How does a binder grip a surface that mixes oily side chains with charged ones? Burying a leucine pays, but burying a carboxylate is costly unless a polar partner replaces the water it loses. That is the problem on this putative YkoF thiamin/hydroxymethyl pyrimidine-binding domain from Bacillota.

Target: MREMAKGSIISCQLNFIPIGTEEYLSPIEEVLSLIKASGLEYTIGDMSTTLLGKPEKIFGLLAEINQSMSAADCNYTMTIVLSNLCGCE

The binder is a nanobody of 119 residues, and it starts without a reliably modelled position on the target.

Starting binder: QVKLQESGGGLVQPGGSLRLSCASSVPISIFATMGWYRQAPGKQRELVAGIKNDGSTNYADSVKGRFTISRDDAKNTVFLQMNSLTTEDTAVYYCNAILGLLGPRYEYWGQGTQVTVSS

Computed backbone of the complex, before any changes:
């Protein structure tokens, strides 16, 4: 059983889908680069990417993704599931 | 476009070794899993070895101890070291990659490289 610090770690399940472009790999590469630079614990799974960390870091990363896509004029959909029940009791 | 190009196949004697390479046109750090499959004439394609983004590996029972999968993210390449080859290893070997950030699951395949183990 993993010991959880007060001030809480949350989990985020993320999928990112560029919309309206055949050059979908460039936005995906950028999003993955932002995830790796965030300092969050992450797992790139076959069905989704899971992030683990403090809420402010996770929300900050999501904002950075949106800012980066806006700057690149890239439309996207992101699906996000957040939980404070990450198995970190 | 994601392109996977296998190389390193060929003719080898039983007991010999070959090293297959799978070069990716994009950083392999974007894939959740990469792997090698093989298909012998008249048989179904089967998993040989897989390697995940975190470096963890899995192998088919028939190749454990003889084959080693590895990755070099700087070269965008995945390798399959094949040792102690037997005629049962003769097949076309295919590279596979799974792009996990997109939903649903997306797969990419190479064109295959022939491995022939024969006297």
């Amino acid at each position: 059983m993993r010991e959880m610090a007060k001030g809480s770690i949350i989990s985020c399940q993320l999928n990112f889908i560029p919309i309206g472009t055949e050059e979908y790999l460039s936005p995906i590469e950028e999003v993955l680069s932002l995830i790796k630079a965030s300092g969050l614990e992450y797992t790139i799974g076959d069905m989704s990417t899971t992030l683990l960390g403090k809420p402010e870091k996770i929300f900050g990363l999501l904002a950075e993704i949106n800012q980066s896509m806006s700057a690149a004029d890239c439309n996207y959909t992101m699906t996000i599931v957040l939980s404070n029940l990450c198995g970190c009791e | 476009q994601v392109k996977l190009q296998e190389s390193g196949g060929g003719l080898v004697q039983p007991g010999g070794s070959l090293r297959l390479s799978c070069a990716s046109s994009v950083p392999i750090s974007i894939f959740a899993t990469m792997g090698w499959y093989r298909q012998a004439p008249g048989k179904q394609r089967e998993l040989v070895a897989g390697i995940k983004n975190d470096g963890s590996t899995n192998y088919a029972d028939s190749v454990k101890g003889r084959f080693t999968i590895s990755r070099d993210d700087a070269k965008n390449t995945v390798f399959l070291q094949m040792n102690s080859l037997t005629t049962e290893d003769t097949a076309v070997y295919y590279c596979n990659a799974i792009l996990g950030l997109l939903g649903p699951r997306y797969e990419y395949w190479g064109q295959g490289t022939q491995v022939t183990v024969s006297s």

No affinities are measured here: every structure and outcome is a computed prediction. Residues are numbered sequentially along each chain, not by an antibody scheme. Each mutant is built on, and compared with, the best design so far, the incumbent.

## Positions 32 and 98

What happens with A32->T in CDR1 and I98->H in CDR3? With the starting pose uncertain, neither old residue has a known partner.

Prediction: The modelled interface deteriorates, and the starting design remains the incumbent. The mutant's placement is also uncertain, so contacts offer no explanation.

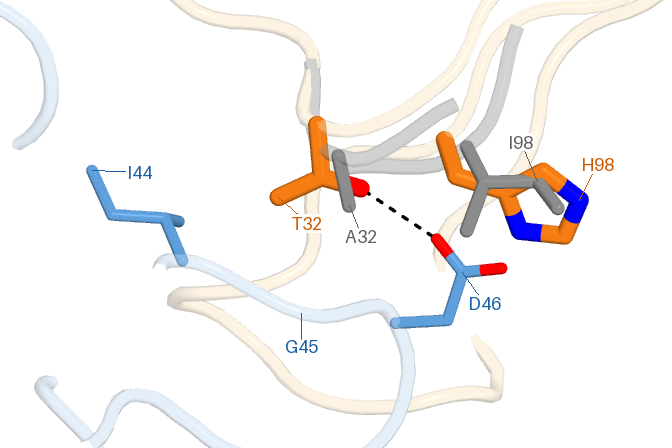
A32->T and I98->H near target I44, G45 and D46, with old side chains gray, new ones orange and target residues blue. Dashes in these pictures mark polar contacts in a single prediction; the text goes by what most predictions agree on, which may be fewer bonds.

## Position 53

What does N53->M do in CDR2, where the asparagine likewise has no established contact?

Prediction: The modelled interface improves, and M53 is carried forward. A credible pose emerges, with the methionine against target I44. A flexible, nonpolar side chain probably suits that isoleucine better than an amide does.

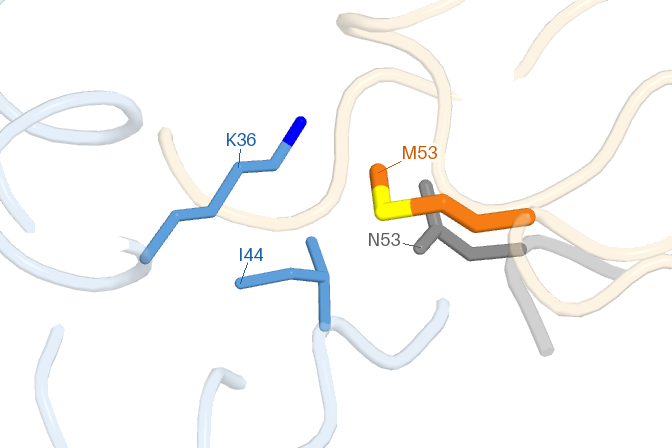
N53->M with target K36 and I44.

## Positions 98 and 99

How does CDR3 take I98->V with L99->Y? Binder I98 rests on target D46, while L99 grazes target Y24, L25 and I28.

Prediction: The modelled interface deteriorates sharply, and both mutations are dropped. The binder can no longer be placed reliably. Valine shortens one side chain and tyrosine enlarges its neighbour, and either could be responsible.

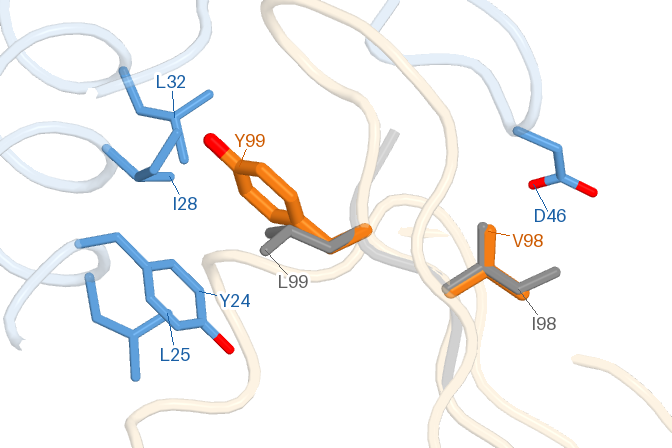
I98->V and L99->Y laid onto the earlier design's pose, with target Y24, L25, I28, L32 and D46.

## Position 102

Does moving a branch matter, as in L102->I? This CDR3 leucine lies against target Y24 and I28.

Prediction: The modelled interface improves, making this the incumbent. I102 keeps only the contact with target I28, but binder L99 now settles onto target L25, and binder R105 forms a salt bridge with target D46. Branching nearer the backbone may reshape the loop to its neighbours' benefit.

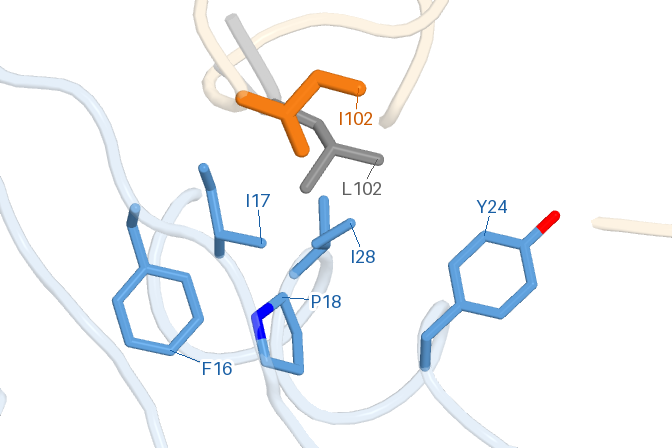
L102->I with target F16, I17, P18, Y24 and I28.

## Position 104

What comes of P104->K, which replaces a CDR3 proline in light contact with target D46?

Prediction: K104 is kept, as the modelled interface improves. The lysine only skims target D46 and M47, with no salt bridge. Positive charge near the aspartate or a freer backbone could help, but the contacts do not settle it.

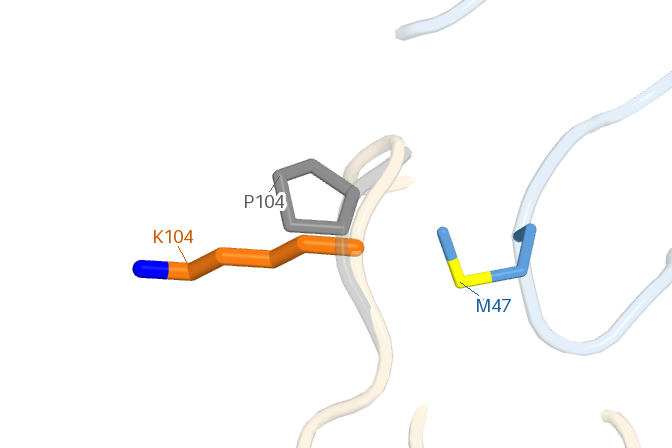
P104->K with target M47.

## Positions 58 and 106

What about two glutamates, N58->E and Y106->E? N58 in CDR2 has no lasting target contact, and Y106 in CDR3 brushes target Y24.

Prediction: The modelled interface improves, and both join the incumbent. E106 hydrogen-bonds to target Y24, whose hydroxyl is a natural donor for a carboxylate, while E58 still has no steady partner. That bond is a plausible cause, though neither mutation is tested alone.

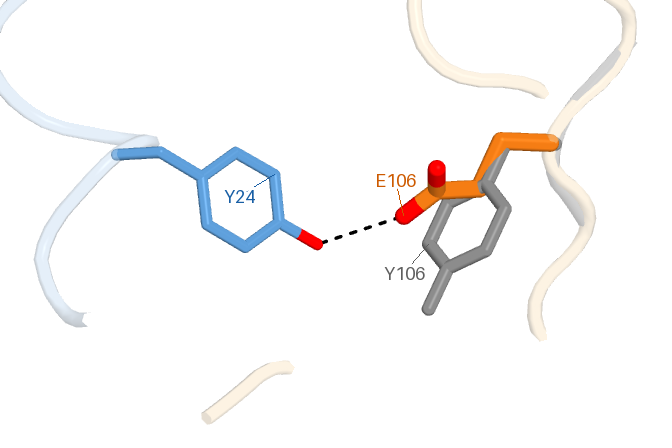
Y106->E with target Y24.

## Position 99

How does L99->F fare? The binder's leucine nestles against the helical residues L25 and I28 of the target.

Prediction: The modelled interface deteriorates badly, so leucine stays. The mutant has no dependable pose. Since phenylalanine is also hydrophobic, shape is the likely issue: a broad, rigid ring may not fit where a branched chain does.

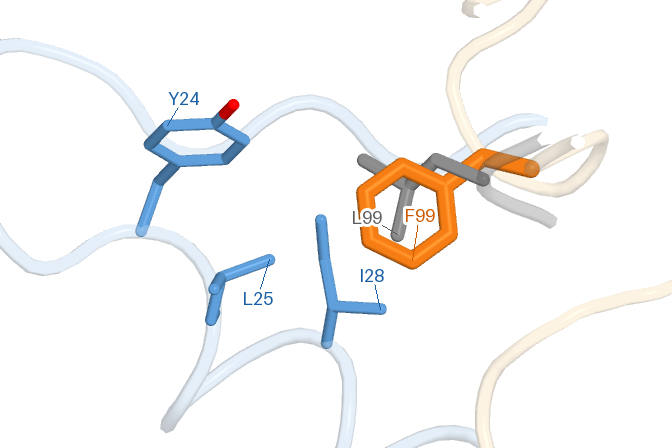
L99->F with target Y24, L25 and I28.

## Position 30

What is the effect of I30->T in CDR1, where isoleucine leans on target E29 and L32?

Prediction: The modelled interface deteriorates, and I30 is retained. Threonine still meets target E29 but loses L32. The smaller, more polar side chain seems to give up useful hydrophobic contact with the helix.

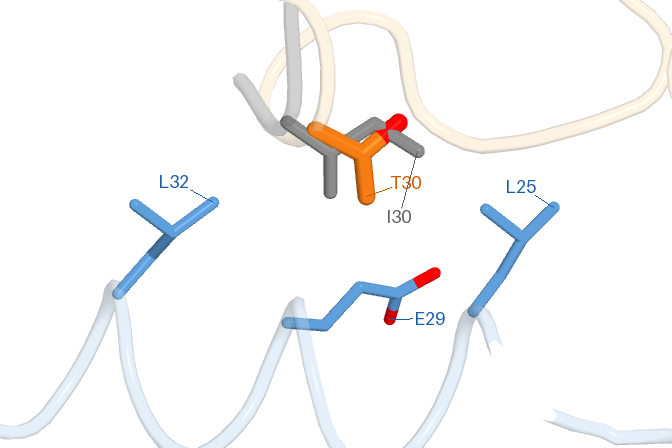
I30->T with target L25, E29 and L32.

## Position 32

What does A32->Y do? The binder's alanine sits against target I44 and G45, where a strand runs into a loop.

Prediction: The modelled interface deteriorates severely, and the mutant is set aside. Tyrosine reaches target D46 as well as I44 and G45, but binder I30 loses target L32, and binder T33 loses its hydrogen bond to D46. The ring probably pushes CDR1 out of position.

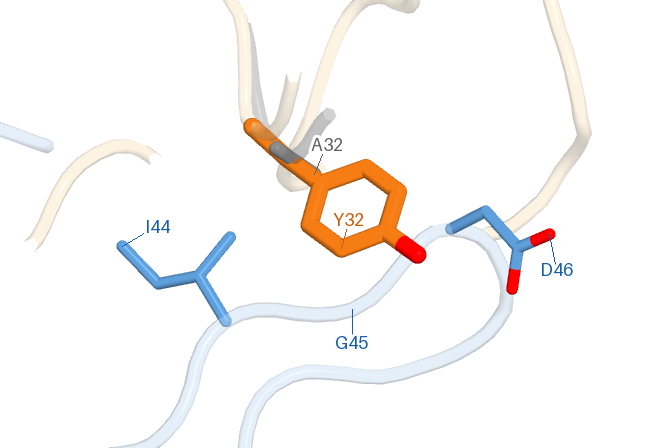
A32->Y with target I44, G45 and D46.

## Positions 99 and 104

What if L99->F comes with K104->R? In the incumbent, L99 contacts target L25 and I28, and K104 just reaches target D46 and M47.

Prediction: The incumbent stands, because the modelled interface deteriorates steeply. F99 lies on target Y24 and L25, having left I28, while R104 makes the same faint contacts as lysine. Phenylalanine is the likelier cause, since it does comparable harm alone.

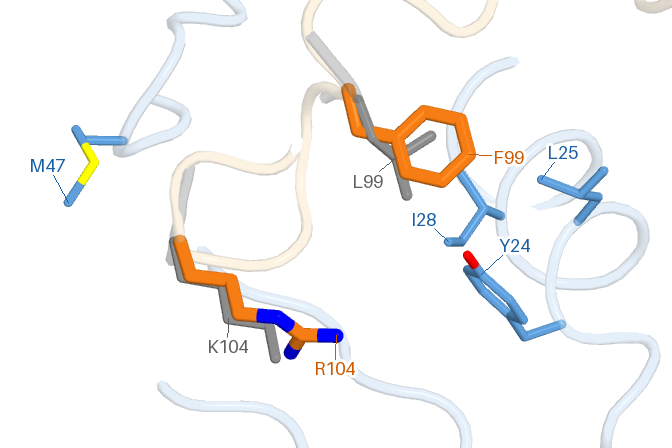
L99->F and K104->R with target Y24, L25, I28 and M47.

## Position 101

How does the site respond to L101->W? This CDR3 leucine is surrounded by target F16, I28, V31, L32 and T49, and its backbone hydrogen-bonds to that of F16.

Prediction: The modelled interface deteriorates drastically, and L101 remains. No trustworthy pose survives. Leucine appears to fill a pocket between helix and strands, where an indole would probably be too large and could disrupt the backbone pairing.

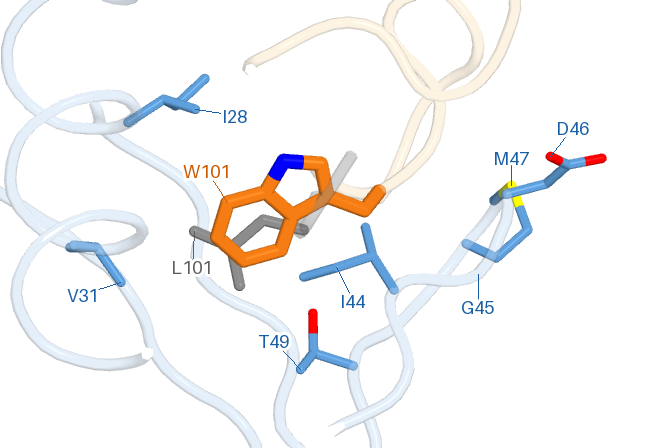
L101->W with target I28, V31, I44, G45, D46, M47 and T49.

## Positions 33 and 104

What follows from two conservative mutations, T33->S and K104->R? T33 in CDR1 hydrogen-bonds to target D46, and K104 grazes target D46 and M47.

Prediction: The modelled interface deteriorates, so neither is adopted. Serine keeps the hydrogen bond and arginine keeps the light contacts, which leaves the decline unexplained.

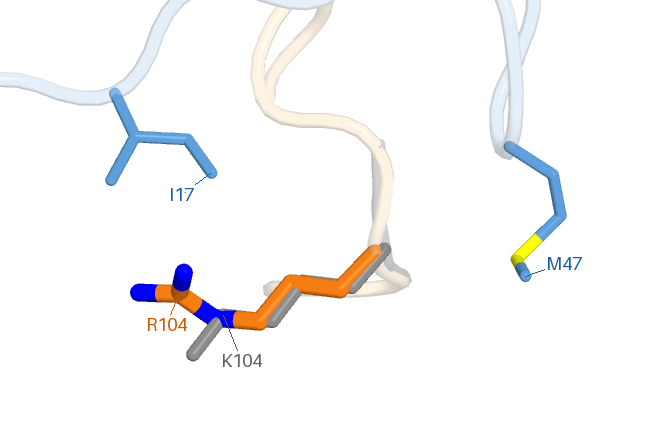
K104->R with target I17 and M47.

## Position 32 again

What does a hydroxyl change, through A32->S, where alanine meets target I44 and G45?

Prediction: The modelled interface holds about level, and the incumbent keeps alanine. Serine preserves both contacts and adds a hydrogen bond to target D46. It seems small enough to fit, but the new bond may only repay the cost of stripping water from the polar groups.

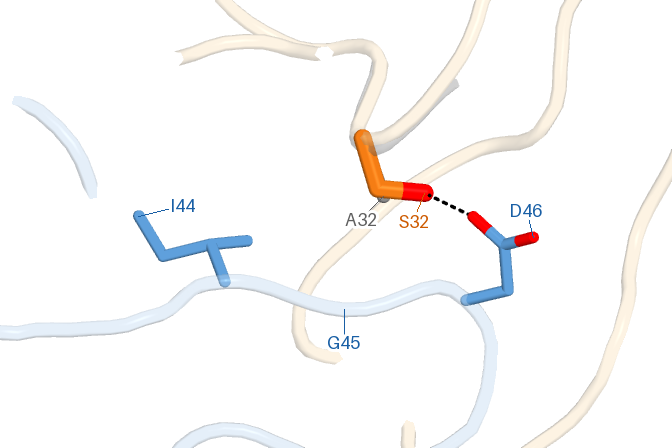
A32->S with target I44, G45 and D46.

## A charge at position 32

And A32->E, at the same contact with target I44 and G45?

Prediction: The modelled interface deteriorates greatly, and alanine stays. Glutamate touches target I44, G45 and D46, while binder T33 loses its hydrogen bond to D46. As with tyrosine, size is the likely problem, perhaps compounded by repulsion between carboxylates.

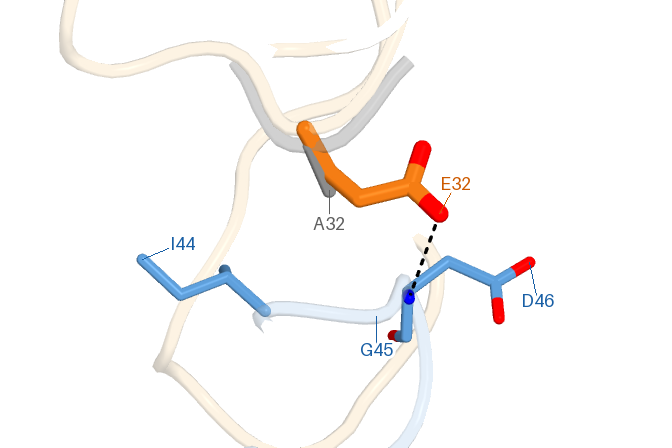
A32->E with target I44, G45 and D46.

## Positions 100 and 108

How do G100->M and Y108->W play out in CDR3? G100 lightly touches target I28, I44 and G45, and Y108 hydrogen-bonds to target Y24.

Prediction: The modelled interface deteriorates dramatically, and the pair is discarded. The pose becomes uncertain. Methionine may crowd a space that suits glycine, but its effect cannot be separated from the tryptophan's.

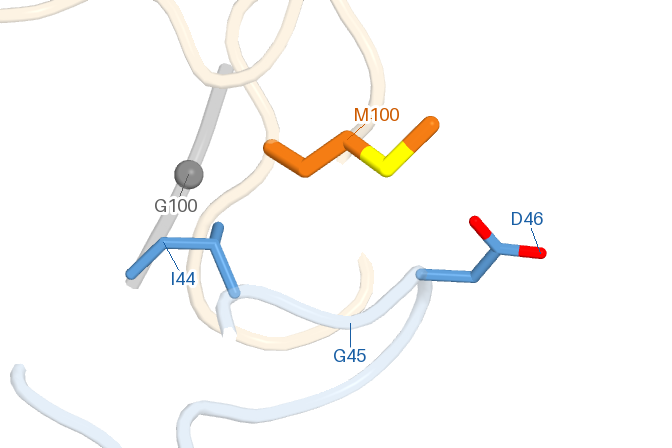
G100->M with target I44, G45 and D46.

## Positions 27 and 108

What about P27->N together with Y108->W? P27 in CDR1 rests against target E29, and Y108 has its hydrogen bond to target Y24.

Prediction: The modelled interface improves, giving a new incumbent. N27 stays against target E29 and adds a hydrogen bond, which proline cannot donate. W108 loses its bond and merely brushes target Y24. The asparagine is a plausible but unisolated source of the gain, and tolerance of W108 here casts suspicion on G100->M in the previous mutant.

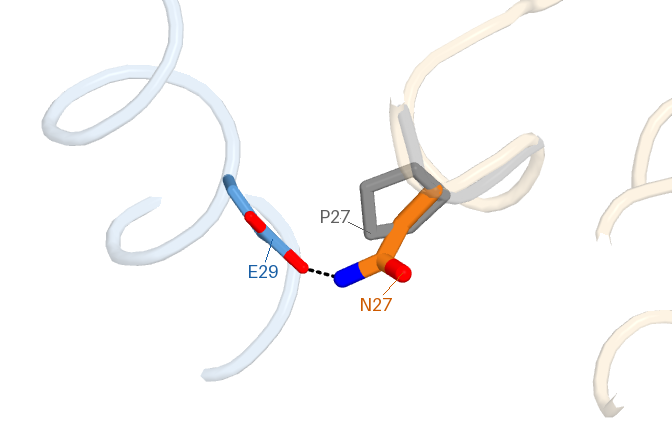
P27->N with target E29.

## Positions 33 and 98

What do T33->S and I98->L do together? Both old residues meet target D46, threonine by a hydrogen bond and isoleucine by packing.

Prediction: Both are rejected, as the modelled interface deteriorates. L98 still lies against target D46, but S33 has no stable contact. Serine keeps that bond in the earlier pairing, so it may simply hold it less reliably than threonine. Neither mutation is isolated.

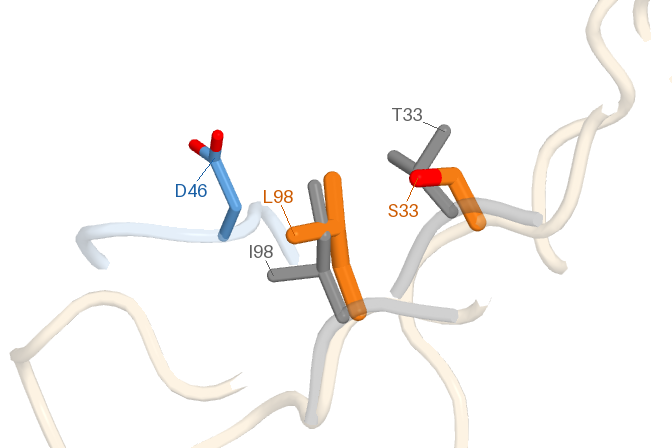
I98->L and T33->S with target D46.

## Position 104 again

How does K104->V compare, given lysine's glancing contact with target D46 and M47?

Prediction: The modelled interface deteriorates, and lysine stays. Valine skims the same residues, so contacts do not explain the difference. Lysine outperforms both proline and valine, which would fit a benefit from positive charge near target D46.

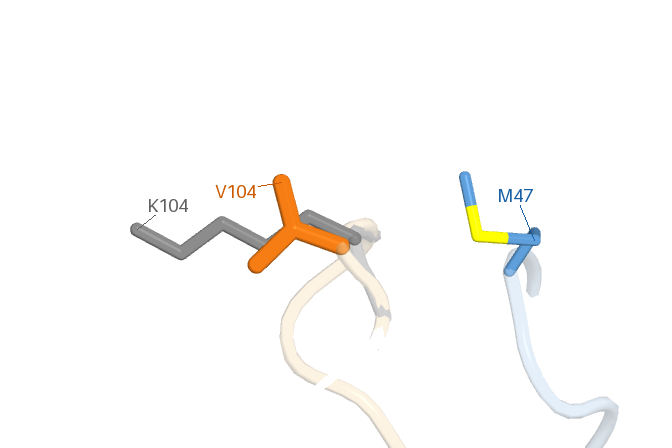
K104->V with target M47.

## What this target wants

The best design overall carries P27->N, N53->M, N58->E, L102->I, P104->K, Y106->E and Y108->W. Its modelled interface is confident and far better than the starting design's.

Final binder: QVKLQESGGGLVQPGGSLRLSCASSVNISIFATMGWYRQAPGKQRELVAGIKMDGSTEYADSVKGRFTISRDDAKNTVFLQMNSLTTEDTAVYYCNAILGLIGKREEWWGQGTQVTVSS

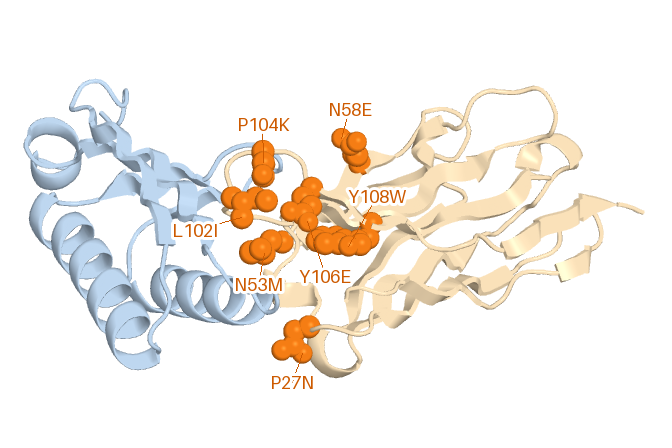
The whole final complex, with the target pale blue, the binder pale orange and side chains that differ from the start as orange spheres.

The predictions favor an aliphatic core. Binder L101 sits among target F16, I28, V31, L32 and T49 and pairs with the F16 backbone. Around it, binder L99 covers target L25 and I28, binder I102 meets target I28, binder I30 spans target L25, E29 and L32, and binder M53 lies on target K36 and I44.

At the edges, the models favor matched polar partners: binder N27 for target E29, T33 for target D46, and E106 for target Y24, with the backbone of binder S29 bonding to target K36. Binder I98 also rests on target D46, and lysine is the preferred residue tried at binder position 104.

The predictions argue against aromatic rings at binder positions 99 and 101, and against shrinking I30 to threonine. Binder position 32 should stay as small as alanine or serine, and G100 is probably best left alone. On this site, extra bulk and extra contacts seem to count for little if they unseat the residues next door.